# A nanobody on an OsmC family peroxiredoxin: residue changes and their predicted effects

Which surface of the target does the binder cover? The target is an OsmC family peroxiredoxin from an unclassified Variovorax, and the nanobody lies across one helix, the strand beside it and the loop between them. The helix offers small and greasy residues (A7, A8, T11, M12, C15) and ends near the acidic D19. The loop runs from G22 to V25, and the strand from T26 to V32 carries the basic residues R27 and R29.

Where do the structures and outcomes come from? A structure prediction model computed all of them, and none was measured in a laboratory.

The target sequence is: MLSCALAACTTMTLCHHADSKGWAVTRIRTAVDHRKDKSRSPADVFTRSIAVDGALDDAQRAQLAEVAEQCPVHRTLARGTGFDGVTLEPDERIGASEATS

The starting nanobody, and the first baseline, is: QVQLVESGGGLVQAGGSLRLSCAASGSTSGYYRDGWYRQAPGKERELVAAIYSYGSTNYADSVKGRFTISRDNAKNTVYLQMNSLKPEDTAVYYCNFITEDDDYGVFELNPYWGKGTPVTVSS

Modelled complex:
Amino acid sequence: MLSCALAACTTMTLCHHADSKGWAVTRIRTAVDHRKDKSRSPADVFTRSIAVDGALDDAQRAQLAEVAEQCPVHRTLARGTGFDGVTLEPDERIGASEATS
Amino acid sequence: QVQLVESGGGLVQAGGSLRLSCAASGSTSGYYRDGWYRQAPGKERELVAAIYSYGSTNYADSVKGRFTISRDNAKNTVYLQMNSLKPEDTAVYYCNFITEDDDYGVFELNPYWGKGTPVTVSS
Repeated sequence: MLSCALAACTTMTLCHHADSKGWAVTRIRTAVDHRKDKSRSPADVFTRSIAVDGALDDAQRAQLAEVAEQCPVHRTLARGTGFDGVTLEPDERIGASEATS
Repeated sequence: QVQLVESGGGLVQAGGSLRLSCAASGSTSGYYRDGWYRQAPGKERELVAAIYSYGSTNYADSVKGRFTISRDNAKNTVYLQMNSLKPEDTAVYYCNFITEDDDYGVFELNPYWGKGTPVTVSS
């Protein structure tokens, strides 16, 4: 679901960023909660709790918090999306039979 | 539980080559990324190279063009080919194996570390 995708995307983005900077990050954990807040627009609100283990100073940790907002799933959710139509595939067992005739 | 066995370190003359290996055993499902780090005396541990389950790599600037990370997925073994070695490459090299765990809205990368293998590059 969306919370799972956001958690994975955030964590992987942080790992890649830390690697690109050469930082020794030992453990990353992201927990995502999703709630509806009717006082807001948009009303769907995601909260992320991020734990990062490693010998990082406060500036490095602040940079990781900023980078978390750059992950592709965050950016997609923040912009909204369009949708095309839906296609149901034919039953392969029935369709395959007809194709061989 | 993951156990890591590093090999391939040693003494080599400047300009020479070494190939480090790190074999992972135990609970290796969920493999996400391997890395090699190094630590010289009096310095902080630094990333040398990383390879991800999706095939991408990262290298420290100081080793680009000289070092190559690769992985044999069937053996859960990561390699670091180190060419054109310099005295500045002298360090203890550590293998780092990372697994992913995905539990409905919680995602975690769990690291495992090797004991380290010394590499000495003499001039």

How does the starting design sit there? Most of its modelled contacts come from CDR3. F107 nestles among A7, A8, T11 and M12, L109 covers T11 and C15, and E108 forms a salt bridge with R27. G105, F107 and L109 pair backbone to backbone with V32, T30 and I28. Around D19 gather R33 of CDR1, Y52 and N58 of CDR2, and the framework residue L47. Residues are numbered sequentially along each chain, not by an antibody scheme.

1. What happens when N58, a CDR2 residue resting against the target's D19, becomes an aspartate (N58D)? The mutation is expected to hurt binding badly, and the baseline stays. N58 is neutral and sits comfortably beside D19, whereas the candidate gives no reliable placement on the target. A likely reason is repulsion, since the new side chain and D19 are both negatively charged.

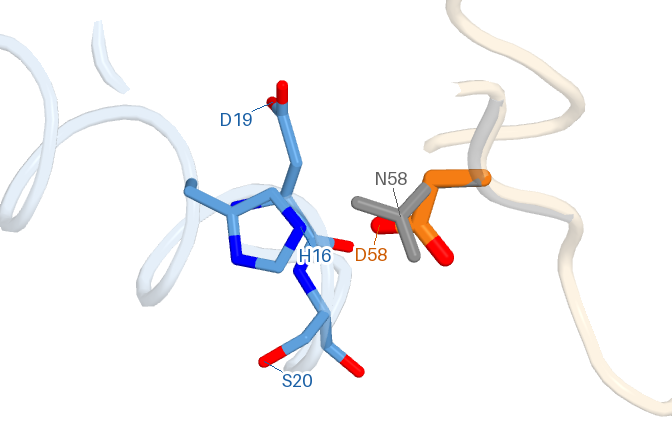
Close-up of N58D laid onto the earlier design's pose, with the old side chain gray, the new one orange and target residues H16, D19 and S20 blue. Here and below, any dashes link polar atoms that lie close in one sampled model; the text goes by what most predictions agree on, which may be fewer bonds.

2. Can CDR3 take Y104W/P111T, one change near the target's C4 and the other at T26 and R27? Computed binding goes down sharply, so the baseline is kept. Y104 only grazes C4, while P111 rests on T26 and R27. The model finds no dependable pose for the pair, and the result cannot be assigned to either mutation.

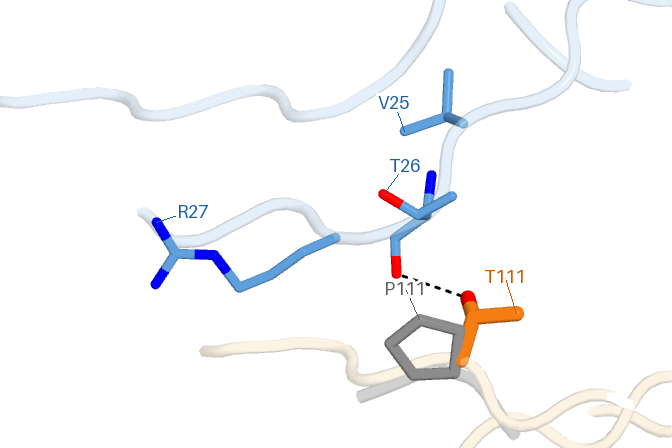
Close-up of P111T, with target residues V25, T26 and R27.

3. Does N58D fare differently when joined by T28S in CDR1? This candidate also ranks far lower, and the baseline is unchanged. T28 has no steady contact with the target, while N58 packs against D19. N58D alone already gives a large loss, so a clash of like charges at D19 probably accounts for much of this one, though the part played by T28S is not isolated.

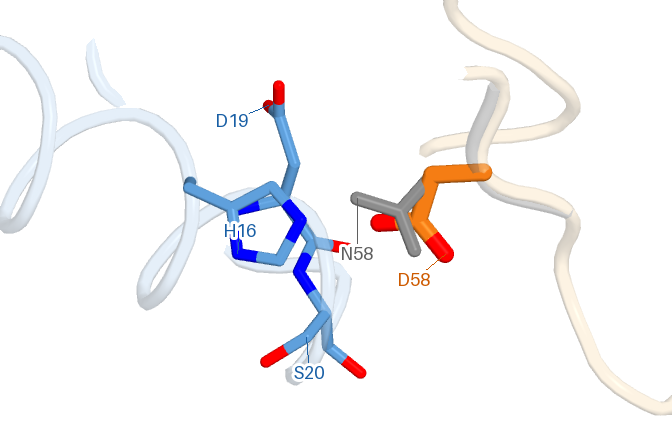
Close-up of N58D laid onto the earlier design's pose, with target residues H16, D19 and S20.

4. What if two CDR3 residues change together, as D102M/F107Q? The pair is predicted to destabilize the complex strongly, and the baseline stands. D102 has only a faint contact with C4, but F107 fills a patch made by A7, A8, T11 and M12. Glutamine is polar and lacks the aromatic ring, which may suit that greasy patch poorly, yet D102M could also contribute.

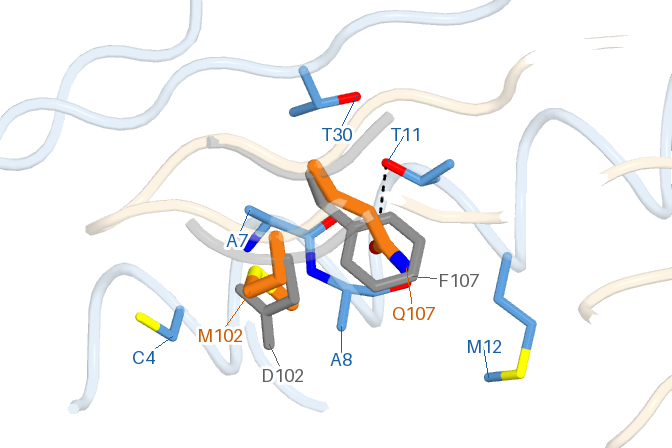
Close-up of F107Q and D102M, with target residues C4, A7, A8, T11, M12 and T30.

5. How does the complex respond to N58I/G105R, one mutation in CDR2 and one in CDR3? Predicted binding is essentially unchanged, and the baseline is retained. I58 still packs on D19 and now reaches H16. R105 keeps the backbone pairing with V32, touches S3 and adds a salt bridge with D33, while F107 gains a backbone hydrogen bond to T11. Why these extra contacts bring no net gain is not evident from the model.

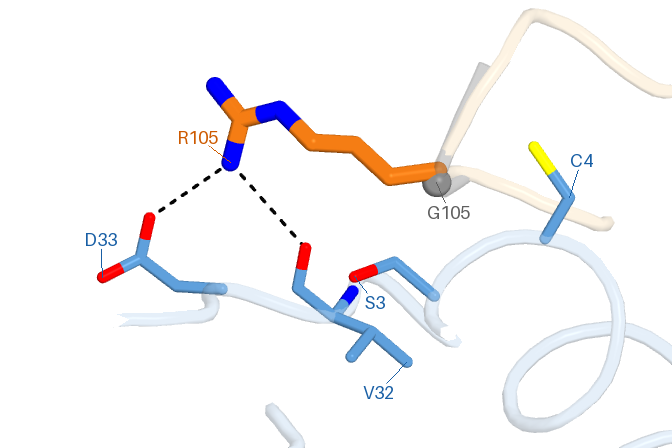
Close-up of G105R, with target residues S3, C4, V32 and D33.

6. Do Y54F in CDR2 and L109M in CDR3 make a workable pair? The candidate ranks much lower, leaving the baseline in place. Y54 scarcely meets H16, whereas L109 packs on T11 and C15 and pairs through its backbone with I28. Those contacts cannot be traced in the candidate, whose position on the target is uncertain. Which mutation matters more remains open.

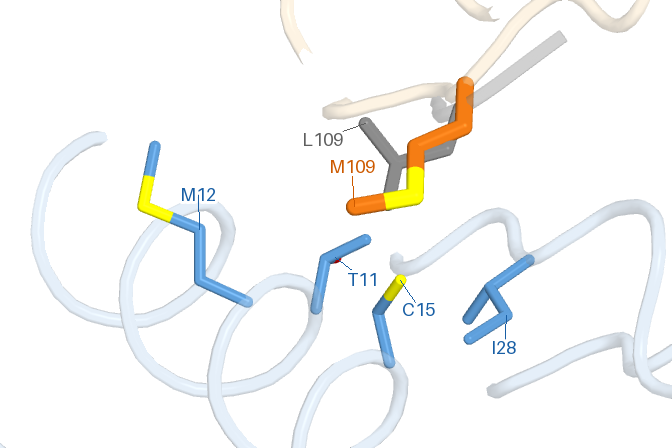
Close-up of L109M, with target residues T11, M12, C15 and I28.

7. What follows from R33A/A50K, which removes a positive charge in CDR1 and adds one in CDR2? Predicted binding is greatly reduced, and the baseline does not move. R33 holds D19 through a salt bridge, and A50 lies at the edge of the same residue. Alanine cannot carry that salt bridge, and the lysine at 50 does not evidently make up for it, but the two effects are not separated here.

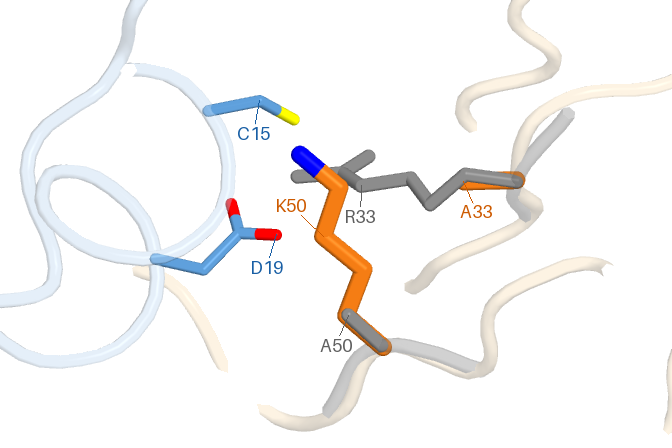
Close-up of R33A and A50K laid onto the earlier design's pose, with target residues C15 and D19.

8. And if R33 alone becomes a threonine (R33T)? Again computed binding goes down by a wide margin, and the baseline remains. With no other mutation present, the loss belongs to this position. Threonine is uncharged, so the salt bridge with D19 is no longer possible, which probably explains why the model cannot place the candidate with confidence.

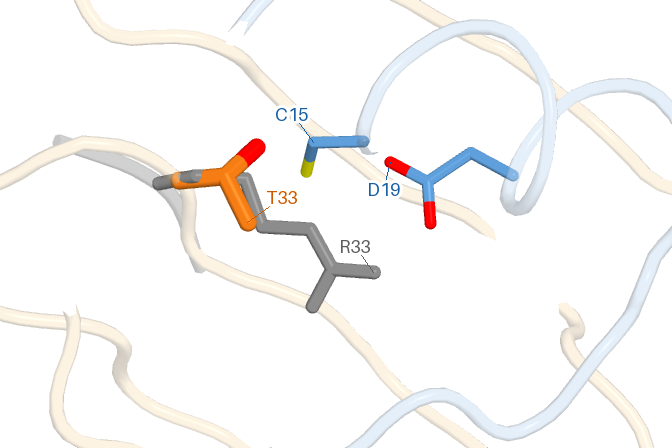
Close-up of R33T laid onto the earlier design's pose, with target residues C15 and D19.

9. Is CDR3 open to D102S/P111E? This pair is expected to hurt binding severely, and the baseline carries on as before. D102 makes slight contact with C4, and P111 packs on T26 and R27. No trustworthy arrangement emerges for the candidate, so its contacts give no explanation, and neither mutation can be singled out.

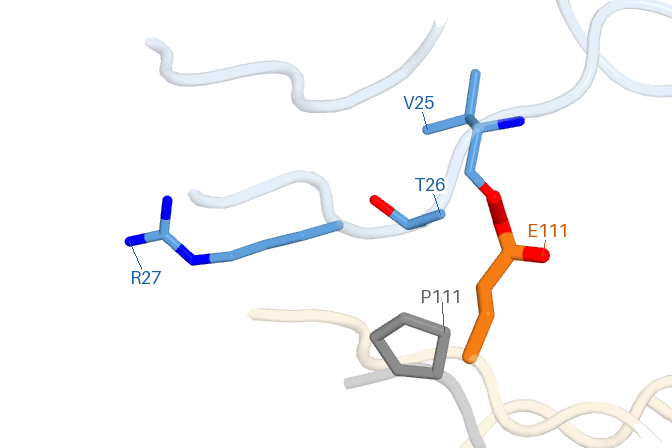
Close-up of P111E, with target residues V25, T26 and R27.

10. What becomes of the helix contacts under Y32F/F107G, in CDR1 and CDR3? The complex is predicted to be strongly destabilized, and the baseline holds. Y32 packs on M12 and C15, and F107 on A7, A8, T11 and M12. Glycine has no side chain to fill the space left by phenylalanine, a plausible cause of the loss, although Y32F is not tested apart from it.

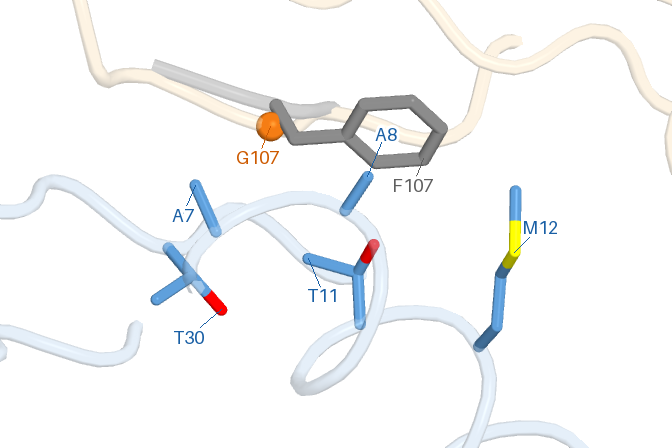
Close-up of F107G, with target residues A7, A8, T11, M12 and T30.

11. Could a methionine at 33 and a histidine at 107 serve instead (R33M/F107H)? The candidate ranks far below the baseline, which is kept. Methionine is uncharged and cannot form the salt bridge R33 makes with D19. Histidine keeps a ring but is more polar than the phenylalanine packed on the helix. Either change might be costly, and the pair does not tell them apart.

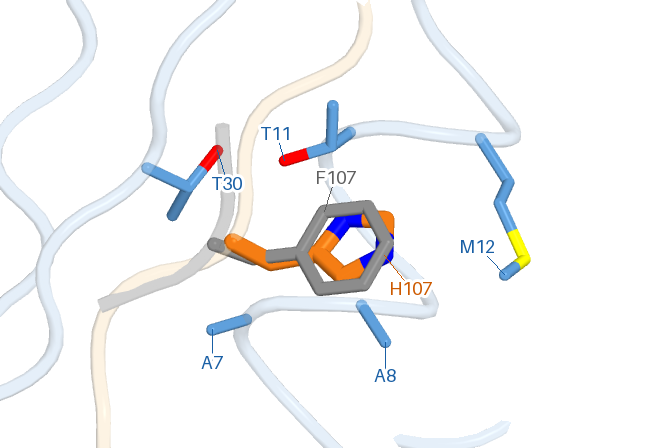
Close-up of F107H, with target residues A7, A8, T11, M12 and T30.

12. What does a tyrosine do at position 111, near the end of CDR3 (P111Y)? Predicted binding is improved, and this candidate becomes the new baseline. P111 packs on T26 and R27; Y111 packs on V25, T26 and I28 and pairs through its backbone with T26. Elsewhere, Y37 gains a hydrogen bond to D19, F107 a backbone hydrogen bond to T11, and W113 one to the backbone of V25. Some packing by Y32, Y37 and L47 on C15, A24 and G22 is lost. The large aromatic side chain probably helps by covering more of the strand's edge.

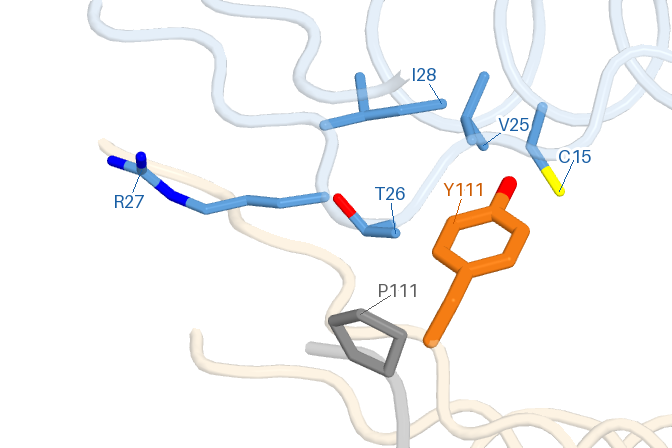
Close-up of P111Y, with target residues C15, V25, T26, R27 and I28.

13. With Y111 in place, how does CDR3 take G105V/L109W? Predicted binding is sharply reduced, and the P111Y baseline stays. G105 pairs through its backbone with V32, while L109 packs on T11 and C15 and pairs with I28. Tryptophan is much larger than leucine and may not fit the same space, but G105V might share the blame.

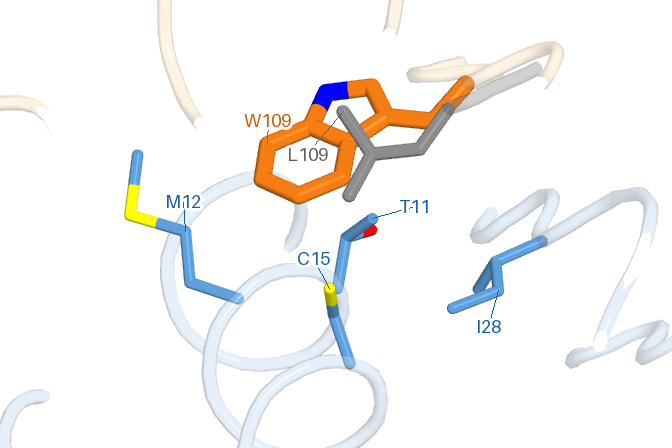
Close-up of L109W, with target residues T11, M12, C15 and I28.

14. What changes with R33K/D102G, in CDR1 and CDR3? The pair is expected to help, and it joins P111Y in the new baseline. K33 keeps the salt bridge with D19, as fits a swap of one positive charge for another. Position 102 has no steady target contact before or after. The contacts therefore do not show where the gain comes from, and the two mutations share it.

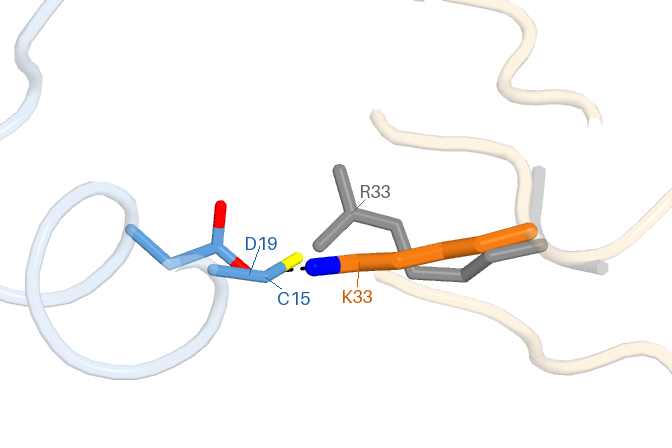
Close-up of R33K, with target residues C15 and D19.

15. Do S29L in CDR1 and Y104N in CDR3 matter, given that neither original residue has a steady contact with the target in this baseline? The candidate ranks far lower, so the baseline stays put. The original contacts do not explain so large a drop, and the candidate's own pose is too uncertain to help. The two mutations cannot be told apart.

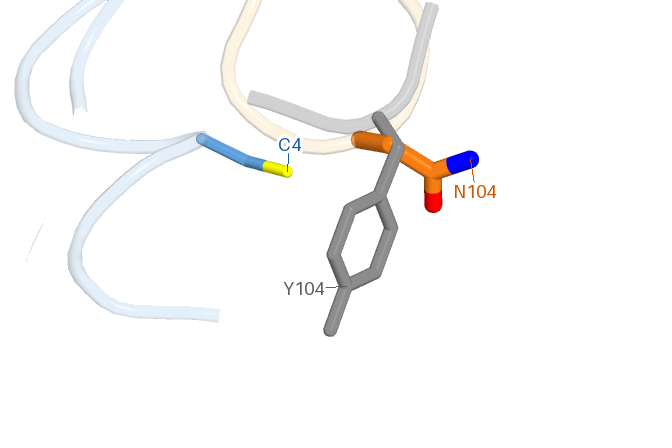
Close-up of Y104N, with target residue C4.

16. What if G105V/F107L leaves a greasy side chain at both CDR3 positions? Computed binding goes down heavily, and the baseline is not replaced. Yet the modelled contacts survive: V105 still pairs with V32, and L107 still packs on A7, A8, T11 and M12 and keeps its backbone bonds to T11 and T30. Y104 even gains a backbone pairing with C4. Nothing in these contacts explains the loss.

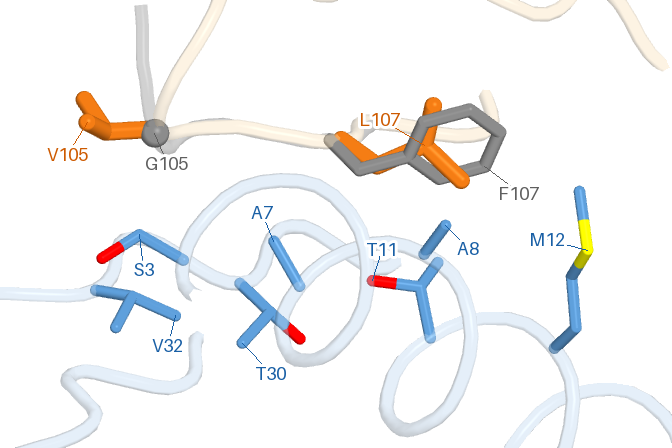
Close-up of F107L and G105V, with target residues S3, A7, A8, T11, M12, T30 and V32.

17. How does Y52D/N110T, one mutation in CDR2 and one in CDR3, compare? This pair is predicted to stabilize the complex, and it is carried forward into the baseline. Y52 just brushes D19, and D52 has no steady contact; N110 lightly touches T26 and R27, and T110 only T26. Meanwhile Y37 packs on G22 and Y111 gains a hydrogen bond to D19. These indirect gains may contribute, but credit stays with the pair.

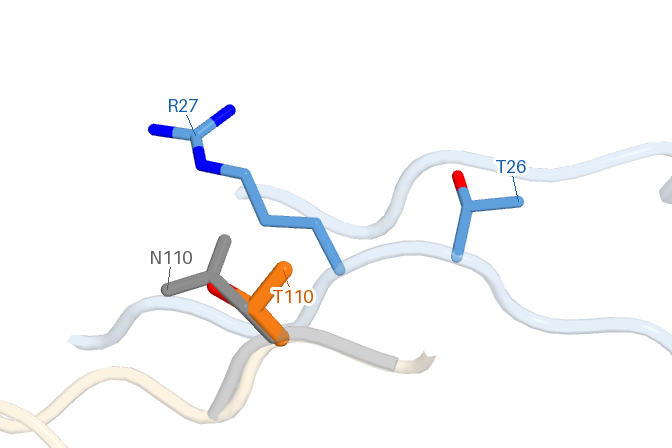
Close-up of N110T, with target residues T26 and R27.

18. Does a lysine at 104 in CDR3 alter the picture (Y104K)? Predicted binding is about the same, and the baseline stays. Y104 packs on C4, while K104 hardly reaches it. Since this mutation stands alone, the contact with C4 appears to carry little weight in the prediction.

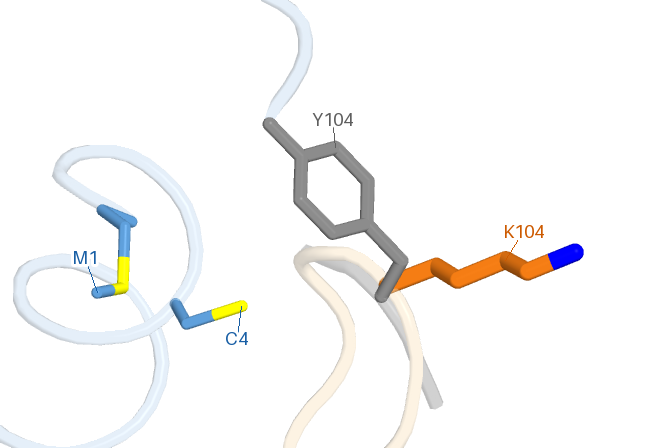
Close-up of Y104K, with target residues M1 and C4.

19. Finally, what if two neighboring CDR3 anchors change, as L109Y/Y111G? The candidate ranks far lower, and the baseline is kept. L109 packs on T11 and C15, and Y111 packs on V25, T26 and I28 with a hydrogen bond to D19. Glycine gives up the whole aromatic side chain at 111, a likely cost, though the effect of L109Y is not isolated.

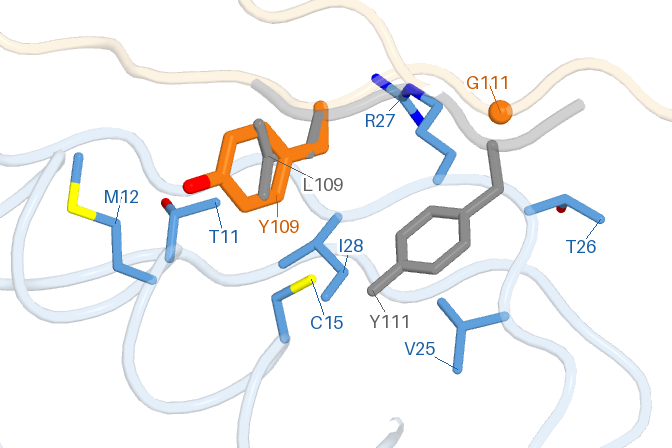
Close-up of L109Y and Y111G, with target residues T11, M12, C15, V25, T26, R27 and I28.

Which design ranks highest overall? It is the baseline carrying P111Y, R33K/D102G and Y52D/N110T, and its predicted binding is far better than the starting design's, with moderate confidence in the modelled interface. Its sequence is: QVQLVESGGGLVQAGGSLRLSCAASGSTSGYYKDGWYRQAPGKERELVAAIDSYGSTNYADSVKGRFTISRDNAKNTVYLQMNSLKPEDTAVYYCNFITEDGDYGVFELTYYWGKGTPVTVSS

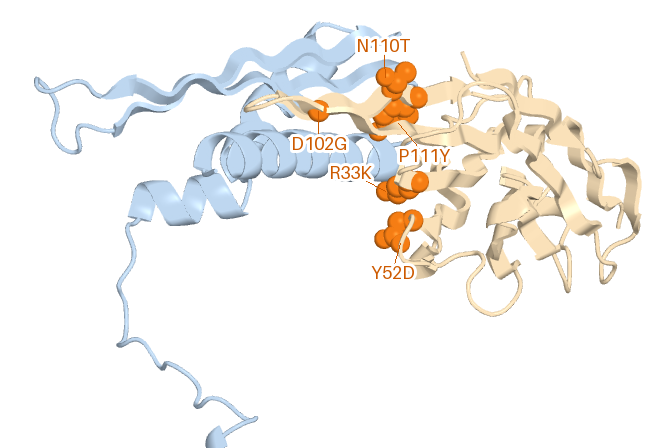
The whole final complex, with the target pale blue, the binder pale orange and the side chains that differ from the start shown as orange spheres.

What does this target want from a binder? The predictions favor a positive charge at 33 to meet the target's D19: lysine appears in an improved design, and threonine alone brings a large loss. They disfavor an added acid at 58, beside that same D19, while isoleucine there is tolerated alongside G105R. An acid at 52, which has no steady contact, is accepted together with N110T.

Along the strand's edge, the predictions favor a large aromatic side chain at 111, where tyrosine improves on proline by itself. Against the helix, they favor keeping phenylalanine at 107 and leucine at 109. Every replacement tried at either position ranks far lower, but always with a second mutation present, so this advice is less certain.

Where is there more freedom? Position 104 accepts lysine with little change, though tryptophan and asparagine appear in pairs that rank far lower. Position 105 tolerates arginine alongside N58I, while valine appears only in losing pairs. The gains that came with D102G and N110T cannot be credited to either mutation alone. One caution remains: G105V/F107L keeps its modelled contacts and still ranks far lower, so preserved contacts alone do not ensure a good prediction.